Fitting an antibody to a DUF2000 domain

How does an antibody hold a loop in which greasy side chains mingle with acidic and polar ones, and whose backbone also needs hydrogen-bond partners? This site on a bacterial DUF2000 domain-containing protein poses that problem, offering an N-terminal loop and a neighbouring helix end. All structures and binding outcomes here are computed estimates, and none has been measured.

Target: MYNENNEFLTVLSEVPTRCTIIMNSSLSGGLLANAIAVIALTAGRRHPVLLGEPLIDASGEAHPGLIPTGIPMLCTTQDDLQALRKAALEKGCDVIDFPVEGQKTKNYEEFLAITKDIPSEDMNYLGIALVGAKNKISKLTGKCEMIK

Starting antibody Fv: VH: DVQLQESGPSLVKPSQTLSLTCSVTGDSITRVRQSWIRKFPGNRLEYMGFVDWAGKVDYNPSLKSRISITRDTSKNQYYLDLNSVTTEDTATYYCANGDYDYWGQGTLVTVSA VL: DIVLTQSPATLSVTPGNSVSLSCRASQSVEARLHWYQQKSHESPRLLIKYTSTRESGIPSRFSGSGSGTDFTLSINSVETEDFGMYFCQQHGYAPLTFGGGTKLEIK

Structure prediction before any mutation:
């Protein structure tokens, strides 16, 4: 897949075994919950290997598989989010980021348009997901706090 | 200590299929991505494609109609098939995995009548 | 495809001097840029991955820097064993692409 603006297919070099979400500590309530859900949806689409086998009940009915390890949910400051994103990319993790403009615009077309005007070094984030090897992610996130 | 080794013919006739095997020891081919790269005369490297831990493949669009990459996890091997070769496919073929931390020794394949 | 342009194509240096090799990407590759060394009759050898992470066993005189579209491999105090070809590669977006190489040779 070619493209700077398309999803894609970040090309991980090793099987991902951890997905951790780190949110801006300024968020709370429904805005926090929604941002986590949006990020997790993208992470699951990009890394279906994270999901477990279907759950088979006593009647033989299959329920969709879930992520077996769970998703640690942490928080930190805006400046630390930017630094963490950069560090994670340099360790070969995939980063799913949610720019702040997603909560400031009415629709996805506006979100796309405003994002084109922002240099990468000026981006601020509601949160990020890190996907990759467990040991790398644990080291990167060791000083982040749990969401309360 | 991870080792990769290419094997296959060193001479292939035009229009035939070039088939190579990469044998991997010291690590599982299901842990990291497994790639094929070739080096042409004149020091140009070209990514050919990969197969990942889930069996998903990616091919260089320049080769997409001719290339197939497969694997056998029970043998810890993965394979390259390049169809309809021409003399332009003469190159040294390498297997490499992960972040290309490890490379095979390379095998020169000459396409000649 | 993301095109990687390496410059200079050839770099002549006296052993003991320091050098910098450039790799410029046609689009941002973020930090997903690797550097390889290849000497005559050998396989490529990973030096630096993800812009700045030195591979195990690589001497500390090699370092990488940059981001987005502009990347640099630095070799402090070049040794005679360092002469050969150097390639950059973006490792983030399919198709993966290599630069055309820089030949490091003795002056």
């Amino acid at each position: 897949m070619y493209n700077e603006n398309n999803e894609f297919l970040t090309v991980l070099s090793e099987v991902p075994t951890r997905c951790t979400i780190i949110m801006n500590s300024s968020l709370s309530g429904g805005l926090l919950a929604n941002a986590i859900a949006v990020i997790a949806l993208t992470a699951g689409r990009r890394h279906p290997v994270l999901l477990g086998e279907p759950l088979i009940d006593a009647s033989g009915e299959a329920h969709p598989g879930l992520i077996p390890t769970g998703i640690p949910m942490l928080c930190t400051t805006q400046d630390d989010l930017q630094a963490l994103r950069k560090a994670a990319l340099e360790k070969g993790c995939d980063v799913i980021d949610f720019p702040v403009e997603g909560q400031k615009t009415k629709n996805y077309e506006e979100f796309l348009a405003i994002t084109k005007d922002i240099p990468s070094e000026d981006m601020n984030y509601l949160g990020i997901a890190l996907v990759g090897a467990k040991n790398k992610i644990s080291k990167l996130t060791g000083k982040c706090e749990m969401i309360k | 200590d991870v080792q990769l080794q290419e094997s296959g013919p060193s001479l292939v006739k035009p229009s035939q299929t070039l088939s190579l095997t990469c044998s991997v020891t010291g690590d599982s081919i299901t842990r990291v991505r497994q790639s094929w790269i070739r080096k042409f005369p004149g020091n140009r490297l070209e990514y050919m494609g990969f197969v990942d831990w889930a069996g998903k493949v990616d091919y260089n669009p320049s080769l997409k109609s001719r290339i197939s990459i497969t694997r056998d996890t029970s043998k810890n091997q993965y394979y390259l098939d390049l169809n309809s070769v021409t003399t332009e496919d003469t190159a040294t073929y390498y297997c490499a995995n992960g972040d290309y931390d490890y490379w095979g020794q390379g095998t020169l394949v000459t396409v000649s009548a | 495809d993301i095109v990687l342009t390496q410059s200079p194509a050839t770099l002549s240096v006296t052993p003991g001097n320091s050098v910098s090799l450039s790799c410029r990407a046609s689009q941002s590759v973020e930090a997903r840029l690797h550097w390889y060394q290849q000497k005559s009759h050998e396989s490529p050898r990973l030096l630096i991955k993800y812009t700045s992470t030195r591979e195990s066993g690589i001497p500390s005189r090699f370092s990488g820097s940059g981001s987005g579209t502009d990347f640099t491999l630095s070799i402090n105090s070049v040794e005679t064993e360092d002469f050969g070809m150097y390639f950059c590669q973006q490792h983030g977006y399919a198709p993966l692409t290599f630069g055309g190489g820089t030949k490091l040779e003795i002056k």

Numbering is sequential along each chain. Initially, the heavy chain lies along target Leu12 to Pro16, while the light chain meets target Tyr2 and Glu90 to Asp94. Each variant is compared with the template, the best design so far.

1. What follows from heavy-chain Phe50→Ile with light-chain Tyr50→Lys? Result: predicted binding is greatly reduced. The pose shifts, and heavy-chain Ile50 finds target Phe8. Light-chain Lys50 loses the tyrosine's packing against target Glu90, Lys91 and Gly92, and light-chain Thr53 loses its backbone bond to that glutamate. A flexible amine may be a poor substitute for a flat ring here.

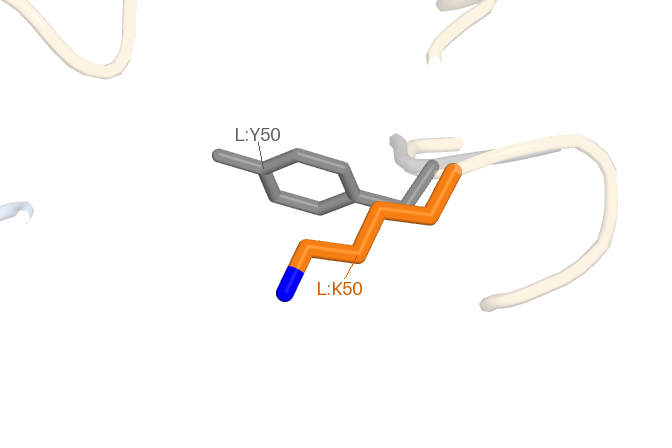
Light-chain Tyr50→Lys, with the old binder overlaid on the new pose, the old side chain gray and the new orange; target residues, blue in these close-ups, are too distant to appear. In every panel, a dashed line is a polar contact in that particular model; the discussion ignores those that don't recur across predictions.

2. How does heavy-chain Arg33→Met/Asp58→Phe with light-chain Ala31→Trp fare? Result: it is expected to be a far weaker binder. Heavy-chain Arg33 had hydrogen-bonded to the backbone of target Leu12 and Ser13, while the other two positions contributed little contact. The variant cannot be placed reliably, so its contacts offer no explanation.

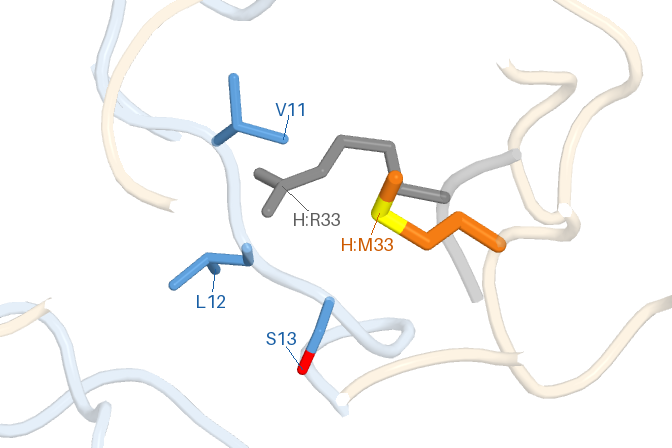
Heavy-chain Arg33→Met beside target Val11, Leu12 and Ser13.

3. What about heavy-chain Gly98→Phe with light-chain Tyr93→Asn, both in third CDR loops? Result: the pair is predicted to be harmful. Heavy-chain Phe98 covers target Leu12 and Ser13, which glycine hardly reached, but the pose moves and heavy-chain Arg33 and Trp53 stop packing against that serine. The ring may displace its neighbours. Light-chain position 93 only grazes the target before and after.

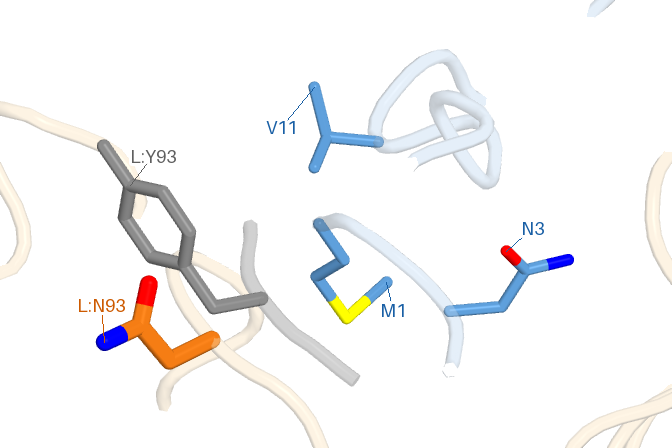
Light-chain Tyr93→Asn with target Met1, Asn3 and Val11.

4. What happens with heavy-chain Trp53→Ile and light-chain Gln27→Asn? Result: predicted binding is reduced. The tryptophan spanned target Leu12 through Pro16, whereas isoleucine reaches only Glu14 and Val15. The shorter light-chain Asn27 lets go of target Tyr2. Both changes give up surface, and either could be responsible.

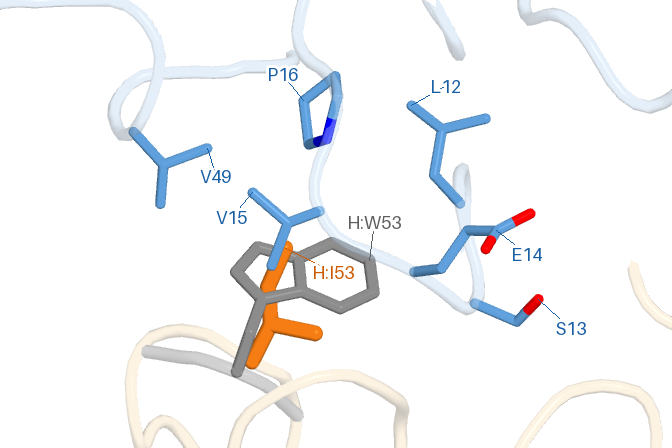
Heavy-chain Trp53→Ile against target Leu12 to Pro16 and Val49.

5. Where do heavy-chain Val32→Lys and light-chain Glu30→Gln, both in first CDR loops, lead? Result: this variant is expected to be a stronger binder. Light-chain Gln30 settles against target Leu89, where glutamate had no steady partner. Heavy-chain Lys32 touches target Glu14 less than valine did, and heavy-chain Arg31 loses its salt bridge there. Contacts explain the gain poorly, though a more positive binder may suit this acid-rich site. Both changes enter the template.

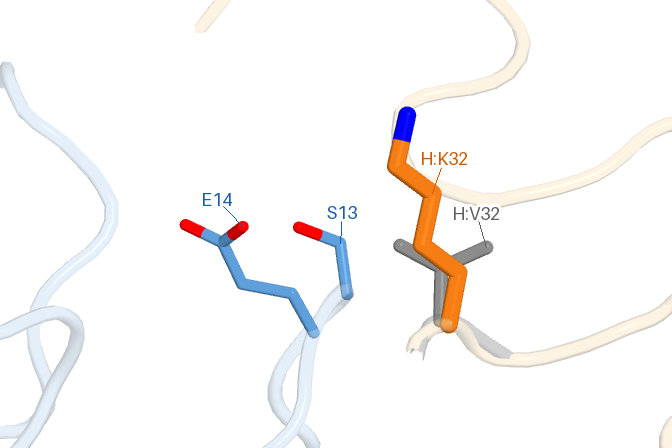
Heavy-chain Val32→Lys near target Ser13 and Glu14.

6. What does light-chain Arg32→Leu/Tyr93→Leu do? Result: it is predicted to be harmful. The arginine formed a salt bridge with target Asp94 and a hydrogen bond to the Cys93 backbone. Leucine can make neither and rests on target Val11 instead. Light-chain Leu93 loosens the tyrosine's contact with target Phe8, and light-chain Tyr50 loses the template's hydrogen bond to target Ser13.

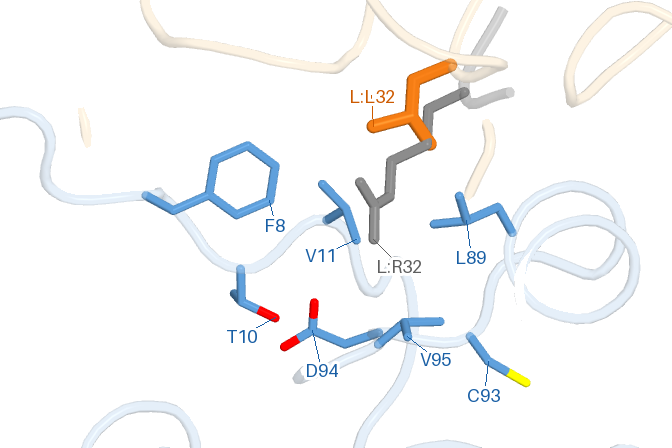
Light-chain Arg32→Leu among target Val11, Cys93 and Asp94.

7. How about heavy-chain Arg33→Tyr with light-chain Ala94→Tyr? Result: predicted binding is sharply reduced. Light-chain Tyr94 reaches target Tyr2, Leu9 and Val11 more fully than alanine. Heavy-chain Tyr33 lies on target Val11 to Ser13, but the bonds to the Leu12 and Ser13 backbone disappear, as does light-chain Tyr50's bond to Ser13. The added packing apparently cannot compensate.

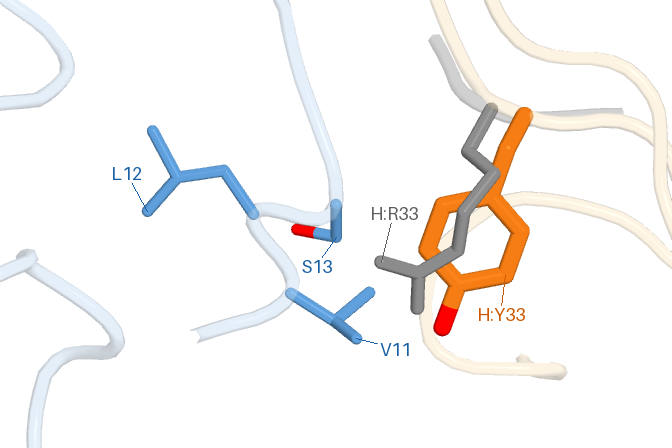
Heavy-chain Arg33→Tyr alongside target Val11, Leu12 and Ser13.

8. What comes of heavy-chain Lys56→Ser with light-chain Ala94→Glu? Result: a weaker binder is expected. Heavy-chain position 56 has no lasting contact either way, and light-chain Glu94 merely brushes target Leu9, much as alanine did. With contacts so similar, one possible cause is the more negative charge facing an acidic loop.

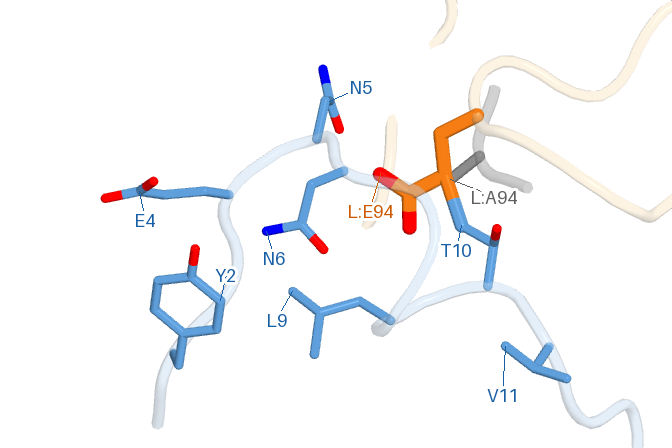
Light-chain Ala94→Glu with target Glu4, Leu9 and Val11.

9. How does light-chain Arg32→Glu/Pro95→Arg perform? Result: it is predicted to be very harmful. The charge reversal removes the links to target Cys93 and Asp94, and the new acid may be repelled by that aspartate. Light-chain Tyr50 again loses its bond to target Ser13. Light-chain Arg95 finds no partner, and losing proline could also loosen its loop.

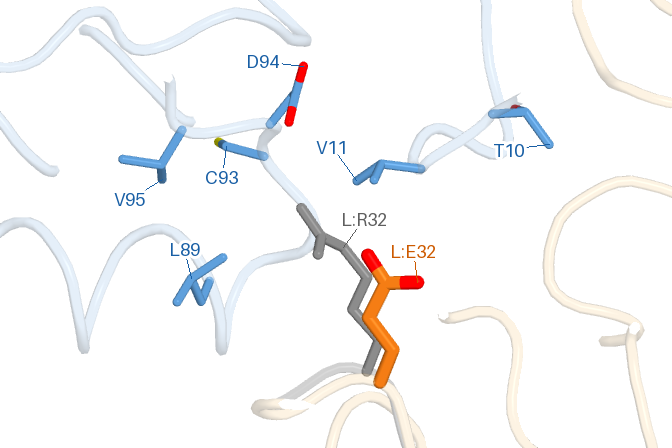
Light-chain Arg32→Glu near target Cys93 and Asp94.

10. What is the effect of heavy-chain Arg31→Ser with light-chain Arg32→Phe? Result: predicted binding is reduced. Heavy-chain Ser31 keeps the backbone-to-backbone bond with target Val15. Light-chain Phe32 trades the polar links to target Cys93 and Asp94 for packing on Val11 and Leu89, while light-chain Gln30 and Ala31 lose hold of that leucine. The exchange seems a poor one.

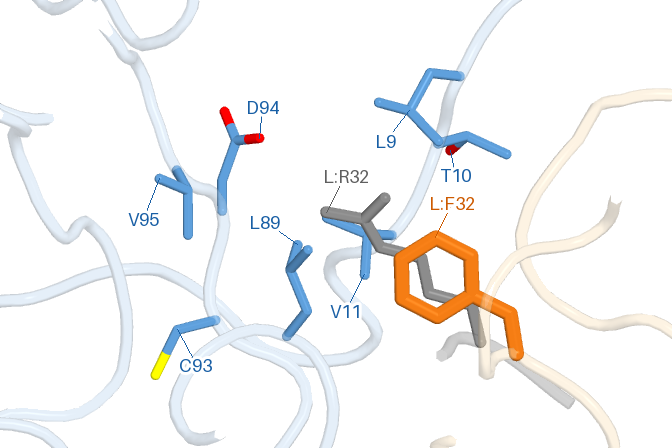
Light-chain Arg32→Phe among target Val11, Leu89 and Asp94.

11. What follows from heavy-chain Arg33→Leu/Asp58→Gly? Result: the pair is predicted to be helpful. Heavy-chain Leu33 gives up the bond to target Leu12, but keeps the backbone pairing with Ser13 and packs against Val11. Heavy-chain Gly58 scarcely touches target Tyr2, yet heavy-chain Phe50 and Lys56 now pack on that ring and Asp52 hydrogen-bonds to it. Removing the aspartate may make room, although neither change is tested alone. Both join the template.

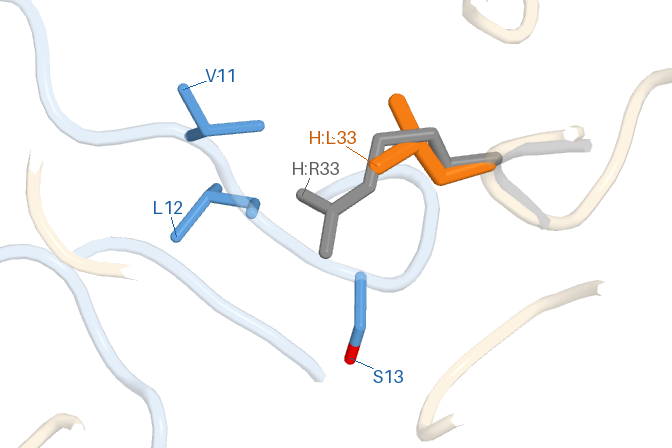
Heavy-chain Arg33→Leu beside target Val11, Leu12 and Ser13.

12. What about light-chain Tyr50→Arg/His91→Val/Tyr93→Leu? Result: this is expected to be a much weaker binder, and its pose shifts. Light-chain Arg50 still covers target Glu90 to Gly92, but loses the Ser13 bond and sits near the like-charged Lys136. Light-chain Val91 lacks histidine's packing and its bond to the target Val11 backbone. Light-chain Leu93 gives up most of the contact with target Phe8 and Leu9. Any of these losses could matter.

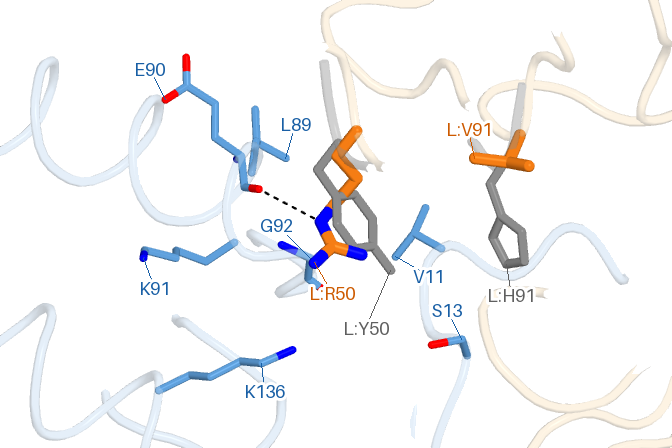
Light-chain Tyr50→Arg/His91→Val with target Val11, Ser13, Glu90 and Lys136.

13. How does heavy-chain Trp53→Tyr with light-chain His91→Leu fare? Result: predicted binding is essentially unchanged. Heavy-chain Tyr53 keeps tryptophan's contacts, adds target Val11 and Val49, and hydrogen-bonds to the Leu12 backbone. Light-chain Leu91 surrenders histidine's hold on target Val11 and Ser13. Gain and loss may cancel, and the template stays.

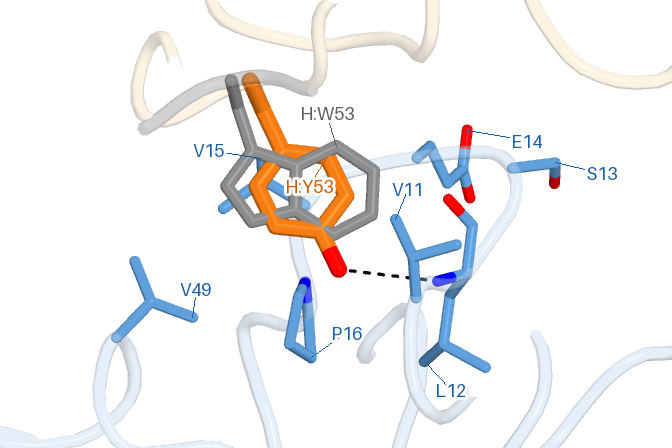
Heavy-chain Trp53→Tyr against target Val11 to Pro16 and Val49.

14. And heavy-chain Trp53→Tyr with light-chain His91→Leu/Ala94→Leu? Result: predicted binding is improved. The first two changes behave as before, so the difference points to light-chain Leu94, which packs against target Tyr2 and Leu9 where alanine only skimmed them. A medium-sized nonpolar side chain appears to fit, at least in this setting. Light-chain Arg32 loses its bond to target Cys93, but all three changes are kept.

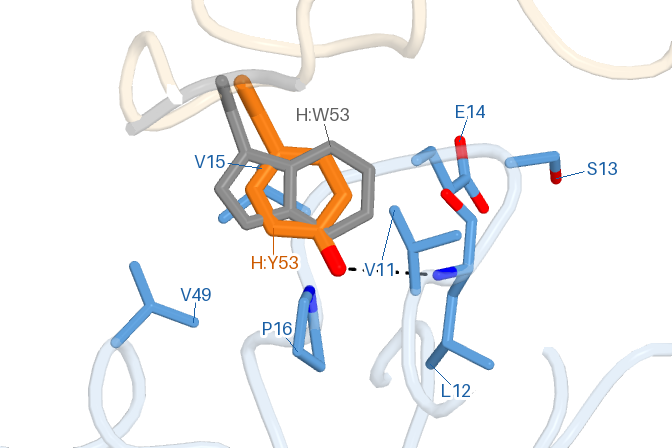
Heavy-chain Trp53→Tyr in this variant, with target Val11, Leu12, Pro16 and Val49.

Variant 14 is the best overall, with a confidently modelled interface and predicted binding far stronger than at the start. It carries heavy-chain Val32→Lys/Arg33→Leu/Trp53→Tyr/Asp58→Gly and light-chain Glu30→Gln/His91→Leu/Ala94→Leu.

Final design: VH: DVQLQESGPSLVKPSQTLSLTCSVTGDSITRKLQSWIRKFPGNRLEYMGFVDYAGKVGYNPSLKSRISITRDTSKNQYYLDLNSVTTEDTATYYCANGDYDYWGQGTLVTVSA VL: DIVLTQSPATLSVTPGNSVSLSCRASQSVQARLHWYQQKSHESPRLLIKYTSTRESGIPSRFSGSGSGTDFTLSINSVETEDFGMYFCQQLGYLPLTFGGGTKLEIK

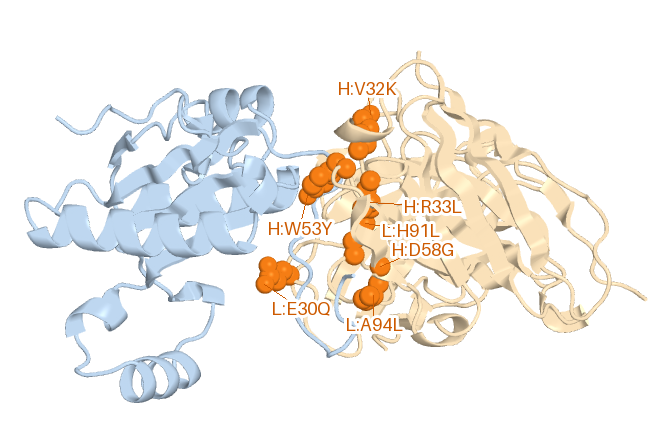
The final complex, with the target pale blue, the binder pale orange and the changed side chains as orange spheres.

What, then, does this target want? The predictions favor backbone pairing along its N-terminal loop, supported by close packing. Heavy-chain positions 31, 33 and 57 pair with target Val15, Ser13 and Tyr2, and light-chain Gly92 pairs with target Leu9. In the heavy chain, they favor leucine at 33 together with glycine at 58, and a broad aromatic ring at 53. In the light chain, they favor leucine at 94, tyrosine at 93 against target Phe8, and tyrosine at 50 linking target Ser13 to the helix end. Light-chain Arg32 outlasts every replacement tried, although it ends up on target Phe8 and Leu9, near the like-charged Arg46.

The predictions discourage added negative charge, positive side chains at light-chain 50, and bulky rings at heavy-chain 33 or 98. Because these changes always come with others, each warning remains an inference.